Student: How does a small helical protein grip a site made mostly of loops, where tyrosine rings that need covering sit among charged and polar groups that need partners or water? The target is a protein tyrosine phosphatase from Actinomycetes, and the design is a 63-residue minibinder.

Target sequence: MIHVTFVCTGNICRSPMAERIFAEHVRRAGLDGRVRVSSAGTHDYHVGDGADRRTDVVLEAAGYPTGHRAQHVGDDHLSADLVVALDRGHDRLLAHRGVPTDRRRLLRSFDPDADGDSVPDPYYGDIADFELVRDQIEAAVPGLLDWVRQN

Starting binder: NEFVEKLFREYPVSEEKKAAIRQLLAEAKGEEALERFLHVLGSAIRNNDGDVDVEEIRRKAAQ

Here is the predicted structure of the unmutated complex.
Amino acid sequence: MIHVTFVCTGNICRSPMAERIFAEHVRRAGLDGRVRVSSAGTHDYHVGDGADRRTDVVLEAAGYPTGHRAQHVGDDHLSADLVVALDRGHDRLLAHRGVPTDRRRLLRSFDPDADGDSVPDPYYGDIADFELVRDQIEAAVPGLLDWVRQN
Amino acid sequence: NEFVEKLFREYPVSEEKKAAIRQLLAEAKGEEALERFLHVLGSAIRNNDGDVDVEEIRRKAAQ
Repeated sequence: MIHVTFVCTGNICRSPMAERIFAEHVRRAGLDGRVRVSSAGTHDYHVGDGADRRTDVVLEAAGYPTGHRAQHVGDDHLSADLVVALDRGHDRLLAHRGVPTDRRRLLRSFDPDADGDSVPDPYYGDIADFELVRDQIEAAVPGLLDWVRQN
Repeated sequence: NEFVEKLFREYPVSEEKKAAIRQLLAEAKGEEALERFLHVLGSAIRNNDGDVDVEEIRRKAAQ
């Protein structure tokens, strides 16, 4: 089973959104018997909490499942076949935790048309910032699916 | 703090709770403690539509 995990700071905004979006596209592609999807946070501020309400709003509006519970990044996540960082700060922390370059990618590196390498933190913003995060994650899905098909 | 005042404009937090929250904000010393407080506070306010438990915010922010 291929394990793909998404990592952000608190595991209530960006990485849960990425997990739910990618897991649904894995299911729609008929890959859910081969691919396991998870997410975690670099910090433990929110462990045990649900996703940010605005995360759930934008997921529901686009027809994606909700119900995420925040987790702190641990050995299960760090041993994943692919560890996807939402921004450069997450990437540096994952490198420091020993995730090698060949298993660690920035999310937007899977989008050939991306105008940047990082998904901005929407936490301090408004619903439009969460909609942008959803759009950026969705744009990376085809490249993520190609990756899992080739691995 | 602009983020805290934004939350107070957007959610129906009581004046008693606003005062308590501002006191907790003043007690958050340093960049890491402030970040932790703002994450705990923002989630509490947004997830409860302003009807927050200030002592639970204090406990979580102190972790």

Tutor: It has to match both shape and polarity, because burying a polar group without a partner costs energy. All the structures and binding effects we discuss are computed predictions rather than experimental measurements.

Student: What happens with F3W, in the binder's first helix?

Tutor: F3 rests against target Y123 and Y124. The variant is a better predicted binder and becomes the current lead. W3 keeps both contacts and adds a hydrogen bond to the backbone of Y124. Tryptophan offers a broader ring and an NH donor, and either could contribute.

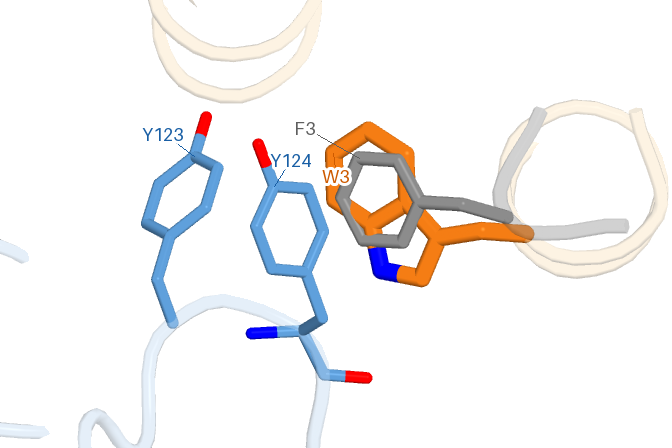
Binder mutation F3W beside target Y123 and Y124, with the old side chain gray, the new one orange and target residues blue. Throughout, dashed lines are the polar contacts of just the one model drawn; some don't hold up in repeat predictions, and the text doesn't count them.

Student: And Y11F, in the loop after that helix?

Tutor: Binder Y11 forms a hydrogen bond with target R53. Removing its hydroxyl is predicted to stabilize the complex, so Y11F joins F3W in the current lead. F11 has no persistent contact with the target, so the contacts don't explain the gain. Perhaps phenylalanine suits the binder's own fold better.

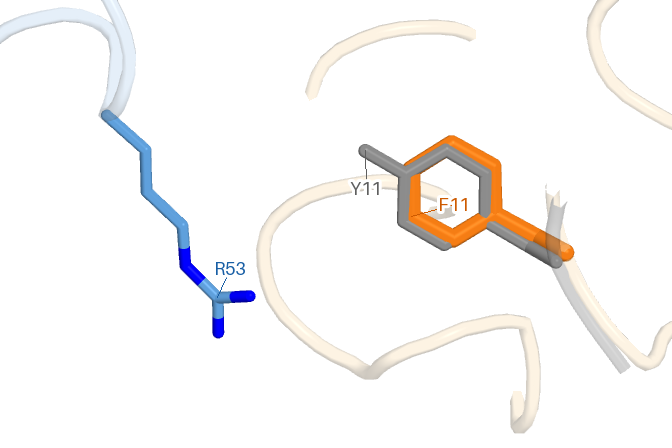
Binder mutation Y11F, shown with target R53.

Student: What does W3F do now that F11 is present?

Tutor: In the current lead, W3 lies against target Y123 and Y124, though its hydrogen bond no longer shows. Going back to phenylalanine gives a poorer predicted binder, and W3 stays. F3 touches both tyrosines, and binder K6 gains a hydrogen bond to the backbone of target G125. This suggests that tryptophan's advantage lies more in its broad surface than in its NH.

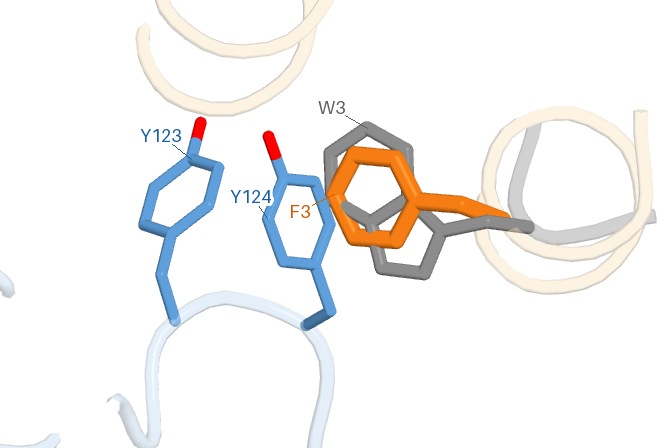
Binder mutation W3F beside target Y123 and Y124.

Student: How about N48V, at the end of helix 3?

Tutor: Binder N48 only grazes target R53. The mutation is predicted to destabilize the complex greatly. V48 makes no lasting target contact, while binder S43 trades its hydrogen bond to target H46 for a backbone one with Y123. Asparagine readily adopts the backbone shapes found at helix ends, and branched valine may distort this one.

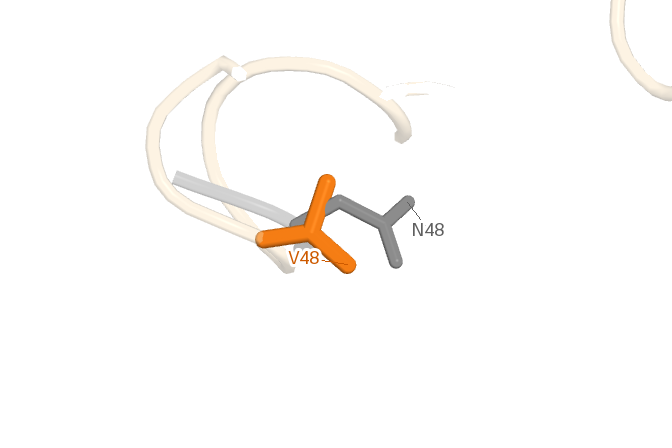
Close-up of binder mutation N48V, with no target residue near enough to draw.

Student: What about tyrosine at position 3, W3Y?

Tutor: It replaces the tryptophan covering target Y123 and Y124, and the result is a far poorer predicted binder. Y3 reaches the same two residues, so the contacts alone don't account for so large a loss. The smaller ring may cover them less well, and its hydroxyl may be awkward to accommodate.

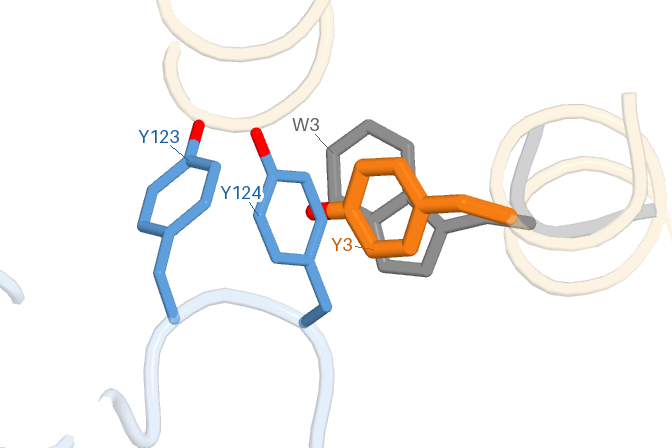
Binder mutation W3Y beside target Y123 and Y124.

Student: What does H39N do, in the middle of helix 3?

Tutor: Binder H39 nestles among target Y45, H46 and Y123, with a hydrogen bond to H46 and a backbone hydrogen bond with Y123. Asparagine is predicted to destabilize the complex severely. N39 retains both bonds and touches both tyrosines, but loses the close packing against H46. Hydrogen bonding alone apparently cannot stand in for the histidine ring.

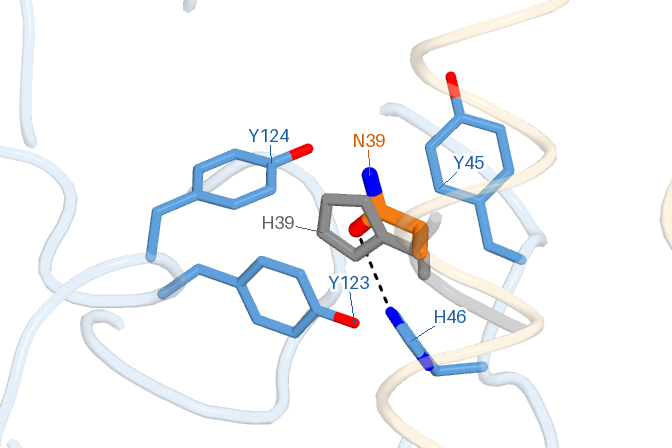
Binder mutation H39N among target Y45, H46, Y123 and Y124.

Student: And H39K?

Tutor: This also removes the ring between target Y45, H46 and Y123. The variant is a much poorer predicted binder. K39 forms a salt bridge with target D121 and lies along Y123 and Y124, but leaves Y45 and H46. Binder E35 loses Y45 too, while V40 picks it up and G42 and S43 gain backbone hydrogen bonds with Y123. The new charge pair seems not to repay the lost fit.

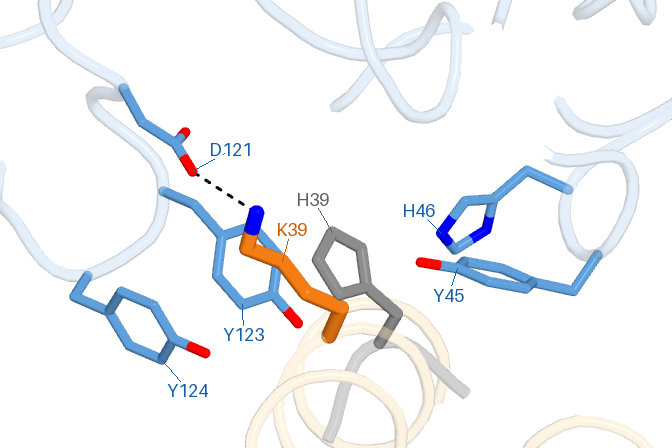
Binder mutation H39K with target Y45, H46, D121, Y123 and Y124.

Student: How does R36K fare, one helical turn earlier?

Tutor: Binder R36 makes a salt bridge with target D44 and leans on Y45. Lysine gives a poorer predicted binder. K36 still touches Y45, but the salt bridge disappears, as does the hydrogen bond from binder E35 to Y45. Since the charge is unchanged, arginine's reach and flat guanidinium group probably matter.

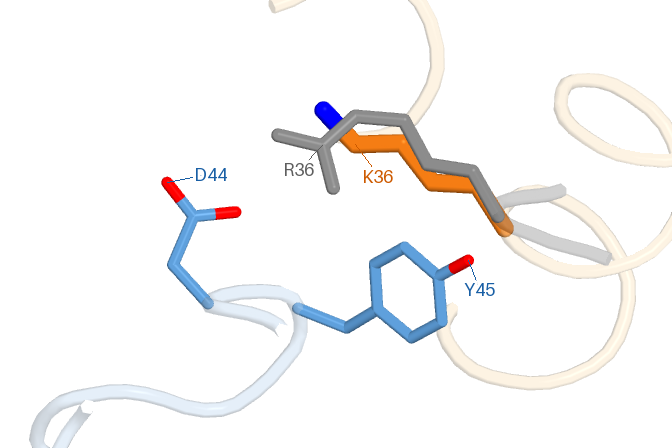
Binder mutation R36K beside target D44 and Y45.

Student: What about D49P, in the binder's loop after helix 3?

Tutor: Binder D49 has no regular partner on the target. Proline there is predicted to destabilize the complex substantially. P49 has no partner either, so interface contacts offer no explanation. Proline restricts the backbone and lacks an amide hydrogen, which could upset the turn leading to helix 4.

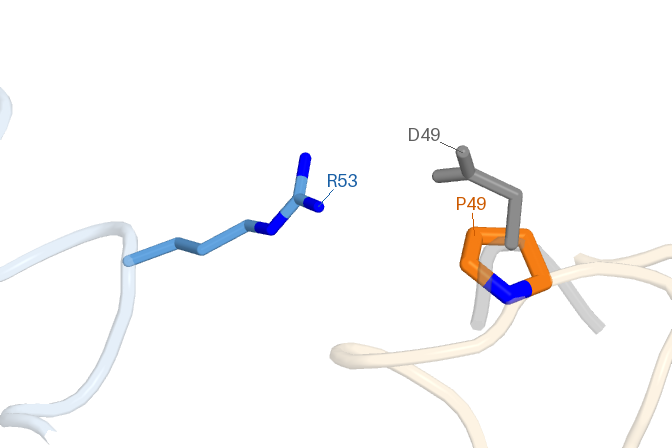
Binder mutation D49P, shown with target R53.

Student: What happens with S43N, back on helix 3?

Tutor: In the current lead, binder S43 is hydrogen bonded to target H46. This variant is a far poorer predicted binder. N43 touches H46, bonds to target D49 and makes a backbone hydrogen bond with Y123, while binder E35 loses its bond to Y45. The amide may cost more to strip of water than its new contacts return.

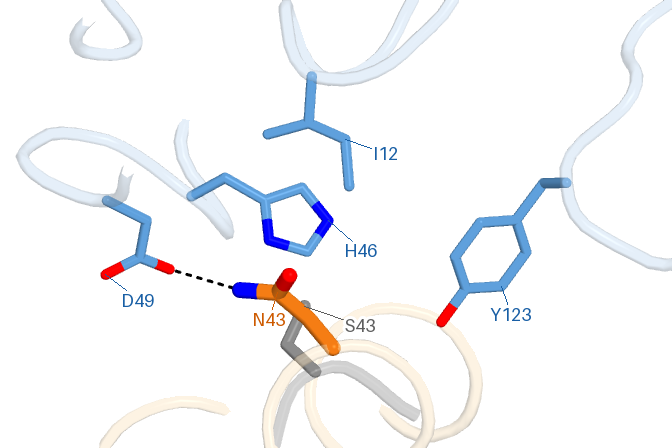
Binder mutation S43N with target I12, H46, D49 and Y123.

Student: And reversing a charge with R36E?

Tutor: R36 pairs with target D44 and rests on Y45. The reversal is predicted to destabilize the complex strongly. E36 still touches Y45 but has no salt bridge. Binder E35 loses Y45 and ends up near the similarly charged target D121, although binder S43 gains a backbone bond with Y123. More negative charge facing an acidic patch plausibly explains why glutamate fares worse than lysine.

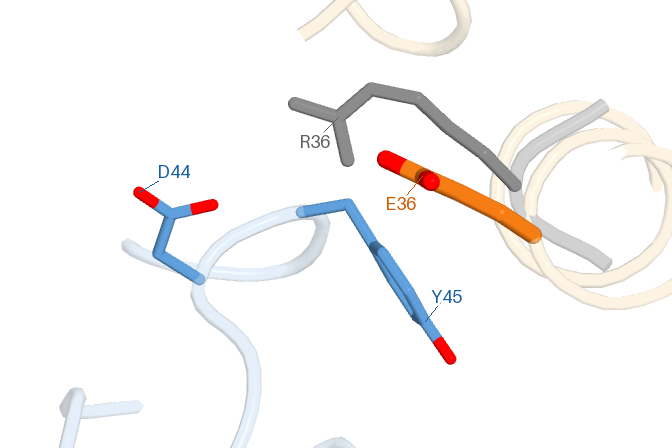
Binder mutation R36E beside target D44 and Y45.

Student: What does H39V give?

Tutor: It replaces the histidine that contacts target Y45, H46 and Y123, and gives a much poorer predicted binder. The modelled placement is too uncertain to read new contacts from. Valine is short, lacks a polar group and is less comfortable in helices, any of which might contribute.

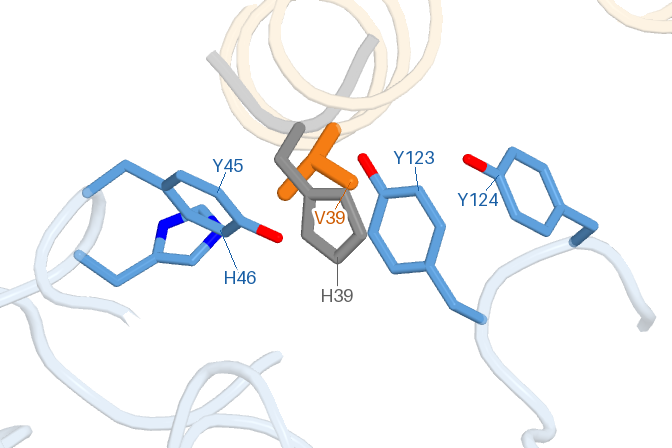
Binder mutation H39V with target Y45, H46, Y123 and Y124.

Student: And the longer side chain of H39M?

Tutor: H39 both touches and hydrogen bonds to target H46, between Y45 and Y123. Methionine is predicted to destabilize the complex greatly. M39 keeps the two tyrosines but loses H46, and binder E35 lets go of Y45. New backbone bonds from binder G42 and S43 to Y123 do not compensate. A flexible, nonpolar chain seems to satisfy only part of this site.

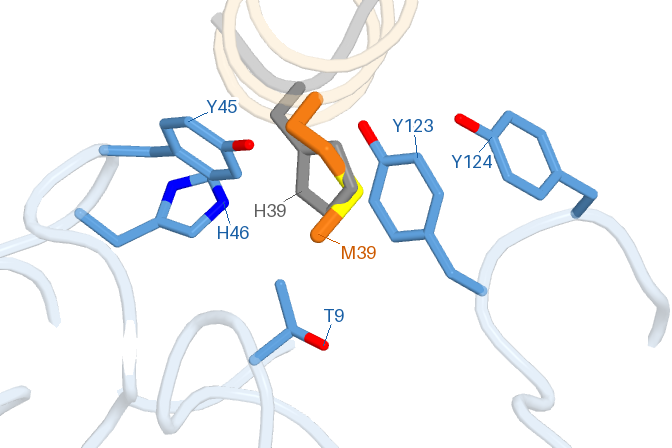
Binder mutation H39M with target T9, Y45, H46, Y123 and Y124.

Student: What about another ring, H39Y?

Tutor: Compared with histidine in its niche of target Y45, H46 and Y123, tyrosine makes a poorer predicted binder, though the loss is smaller than with the other replacements. Y39 touches those three plus target T9 and Y124, and hydrogen bonds to D121. Binder G42 gains a backbone bond with Y123, but neither position 39 nor S43 now bonds to H46. A ring probably preserves the packing, while histidine also supplies the matching polar group.

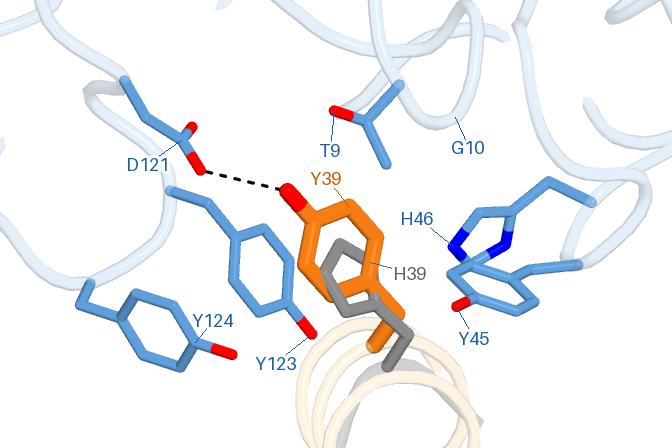
Binder mutation H39Y with target T9, G10, Y45, H46, D121, Y123 and Y124.

Student: How does S43Y turn out?

Tutor: The small serine has its hydrogen bond to target H46. Tyrosine is predicted to stabilize the complex, and the current lead now carries F3W, Y11F and S43Y. Y43 spreads across target H46, D49 and G50, hydrogen bonds to the backbone of G50, and makes a backbone bond with Y123. The ring likely covers surface that serine cannot reach while placing its hydroxyl by a partner.

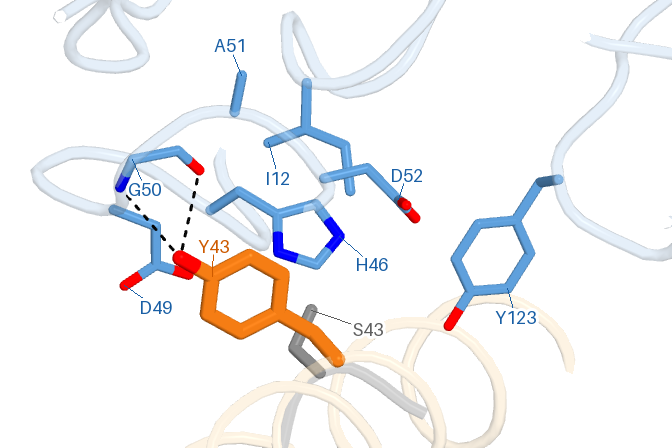
Binder mutation S43Y with target I12, H46, D49, G50, A51, D52 and Y123.

Student: What does R36E do with Y43 in place?

Tutor: R36 still bridges to target D44 and lies against Y45. The variant is again a far poorer predicted binder. E36 retains only the Y45 contact, and binder E35 loses its hold on that tyrosine. The preference for arginine appears to hold with either serine or tyrosine at position 43.

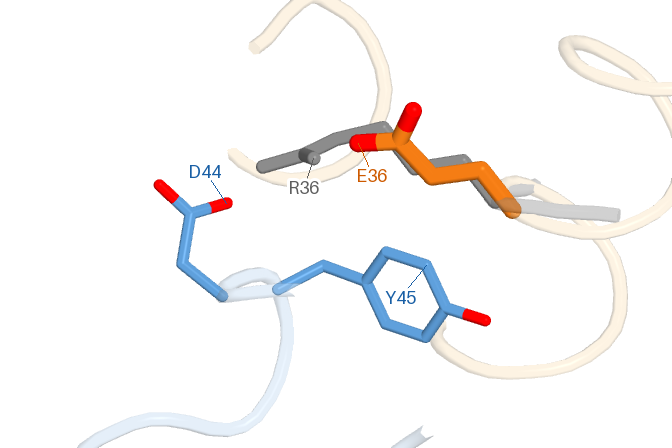
Mutation R36E in the Y43 binder, beside target D44 and Y45.

Student: And Y43H?

Tutor: Y43 covers target H46, D49 and G50 and bonds to the G50 backbone. Histidine is predicted to destabilize the complex. H43 keeps the hydrogen bonds with G50 and Y123 and touches target I12, H46 and D49, but no longer fits snugly against G50. Binder R46 also loses a backbone hydrogen bond with target R53. The shorter ring may fill the space less well.

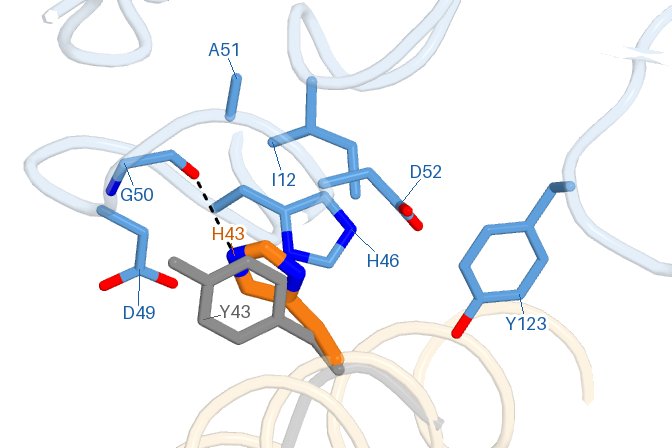
Binder mutation Y43H with target I12, H46, D49, G50 and Y123 among the residues drawn.

Student: What about Y43R?

Tutor: This exchanges the ring lying over target H46, D49 and G50 for a long, charged chain, giving a much poorer predicted binder. R43 touches target D49, forms a salt bridge with it and keeps the bond to G50. It loses the packing against H46 and G50 and the backbone bond with Y123. Here a fitted ring seems worth more than a charge pair.

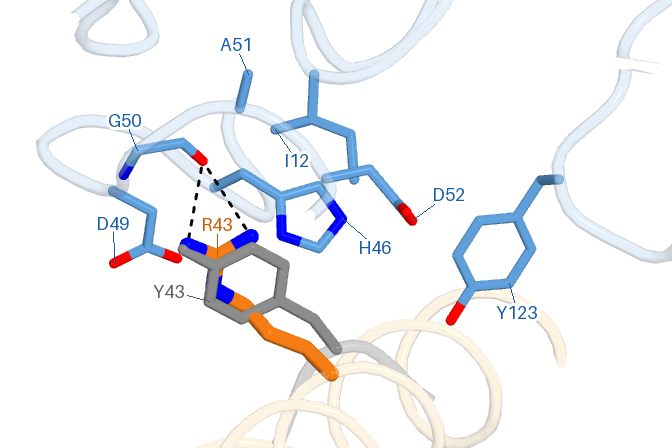
Binder mutation Y43R with target H46, D49, G50 and Y123 among the residues drawn.

Student: And N47V, near the end of helix 3?

Tutor: Binder N47 makes a backbone hydrogen bond with target R53. The variant is a comparable predicted binder, so the current lead keeps N47. V47 has no consistent target contact, which suggests that this peripheral bond contributes little.

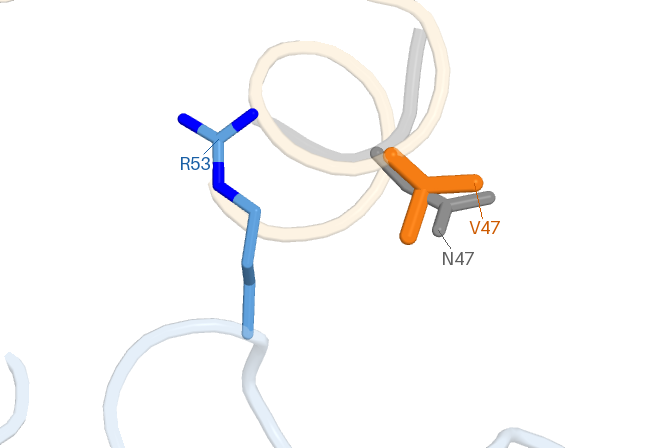
Binder mutation N47V, shown with target R53.

Student: Which design comes out best overall?

Tutor: The one carrying F3W, Y11F and S43Y. It is a far better predicted binder than the starting design, and its interface is modelled with confidence.

Final binder: NEWVEKLFREFPVSEEKKAAIRQLLAEAKGEEALERFLHVLGYAIRNNDGDVDVEEIRRKAAQ

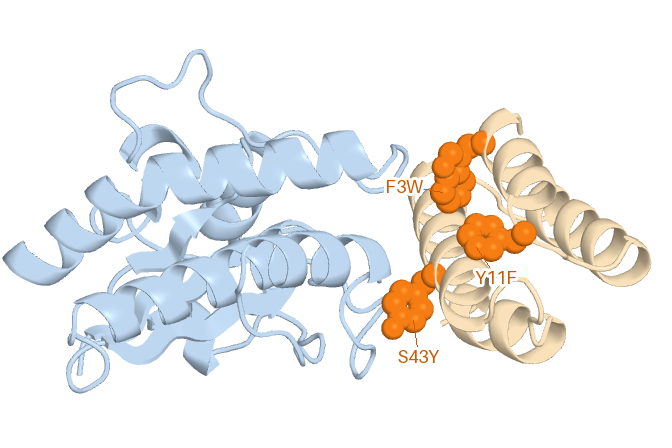
The whole final complex, with the target pale blue, the binder pale orange and the side chains that differ from the start as orange spheres.

Student: So what does this target want from a binder?

Tutor: The predictions favor rings fitted to its loops, with polar groups placed where they find partners. On the binder, that means tryptophan at 3 over target Y123 and Y124, histidine at 39 among Y45, H46 and Y123, and tyrosine at 43 reaching across H46 and D49 to G50. They also favor arginine at 36, paired with target D44 and resting on Y45. Binder E35, L38, R46 and K60 add modelled contacts with target Y45, Y124, R54 and D49 respectively, though no variant tests them directly.

The predictions disfavor smaller rings at binder position 3, negative charge at 36, and trading the rings at 39 or 43 for nonaromatic side chains, even when a salt bridge results. Away from the main contacts, they favor phenylalanine at 11 and count against valine at 48 and proline at 49, possibly because the binder's own fold must hold the interface in position.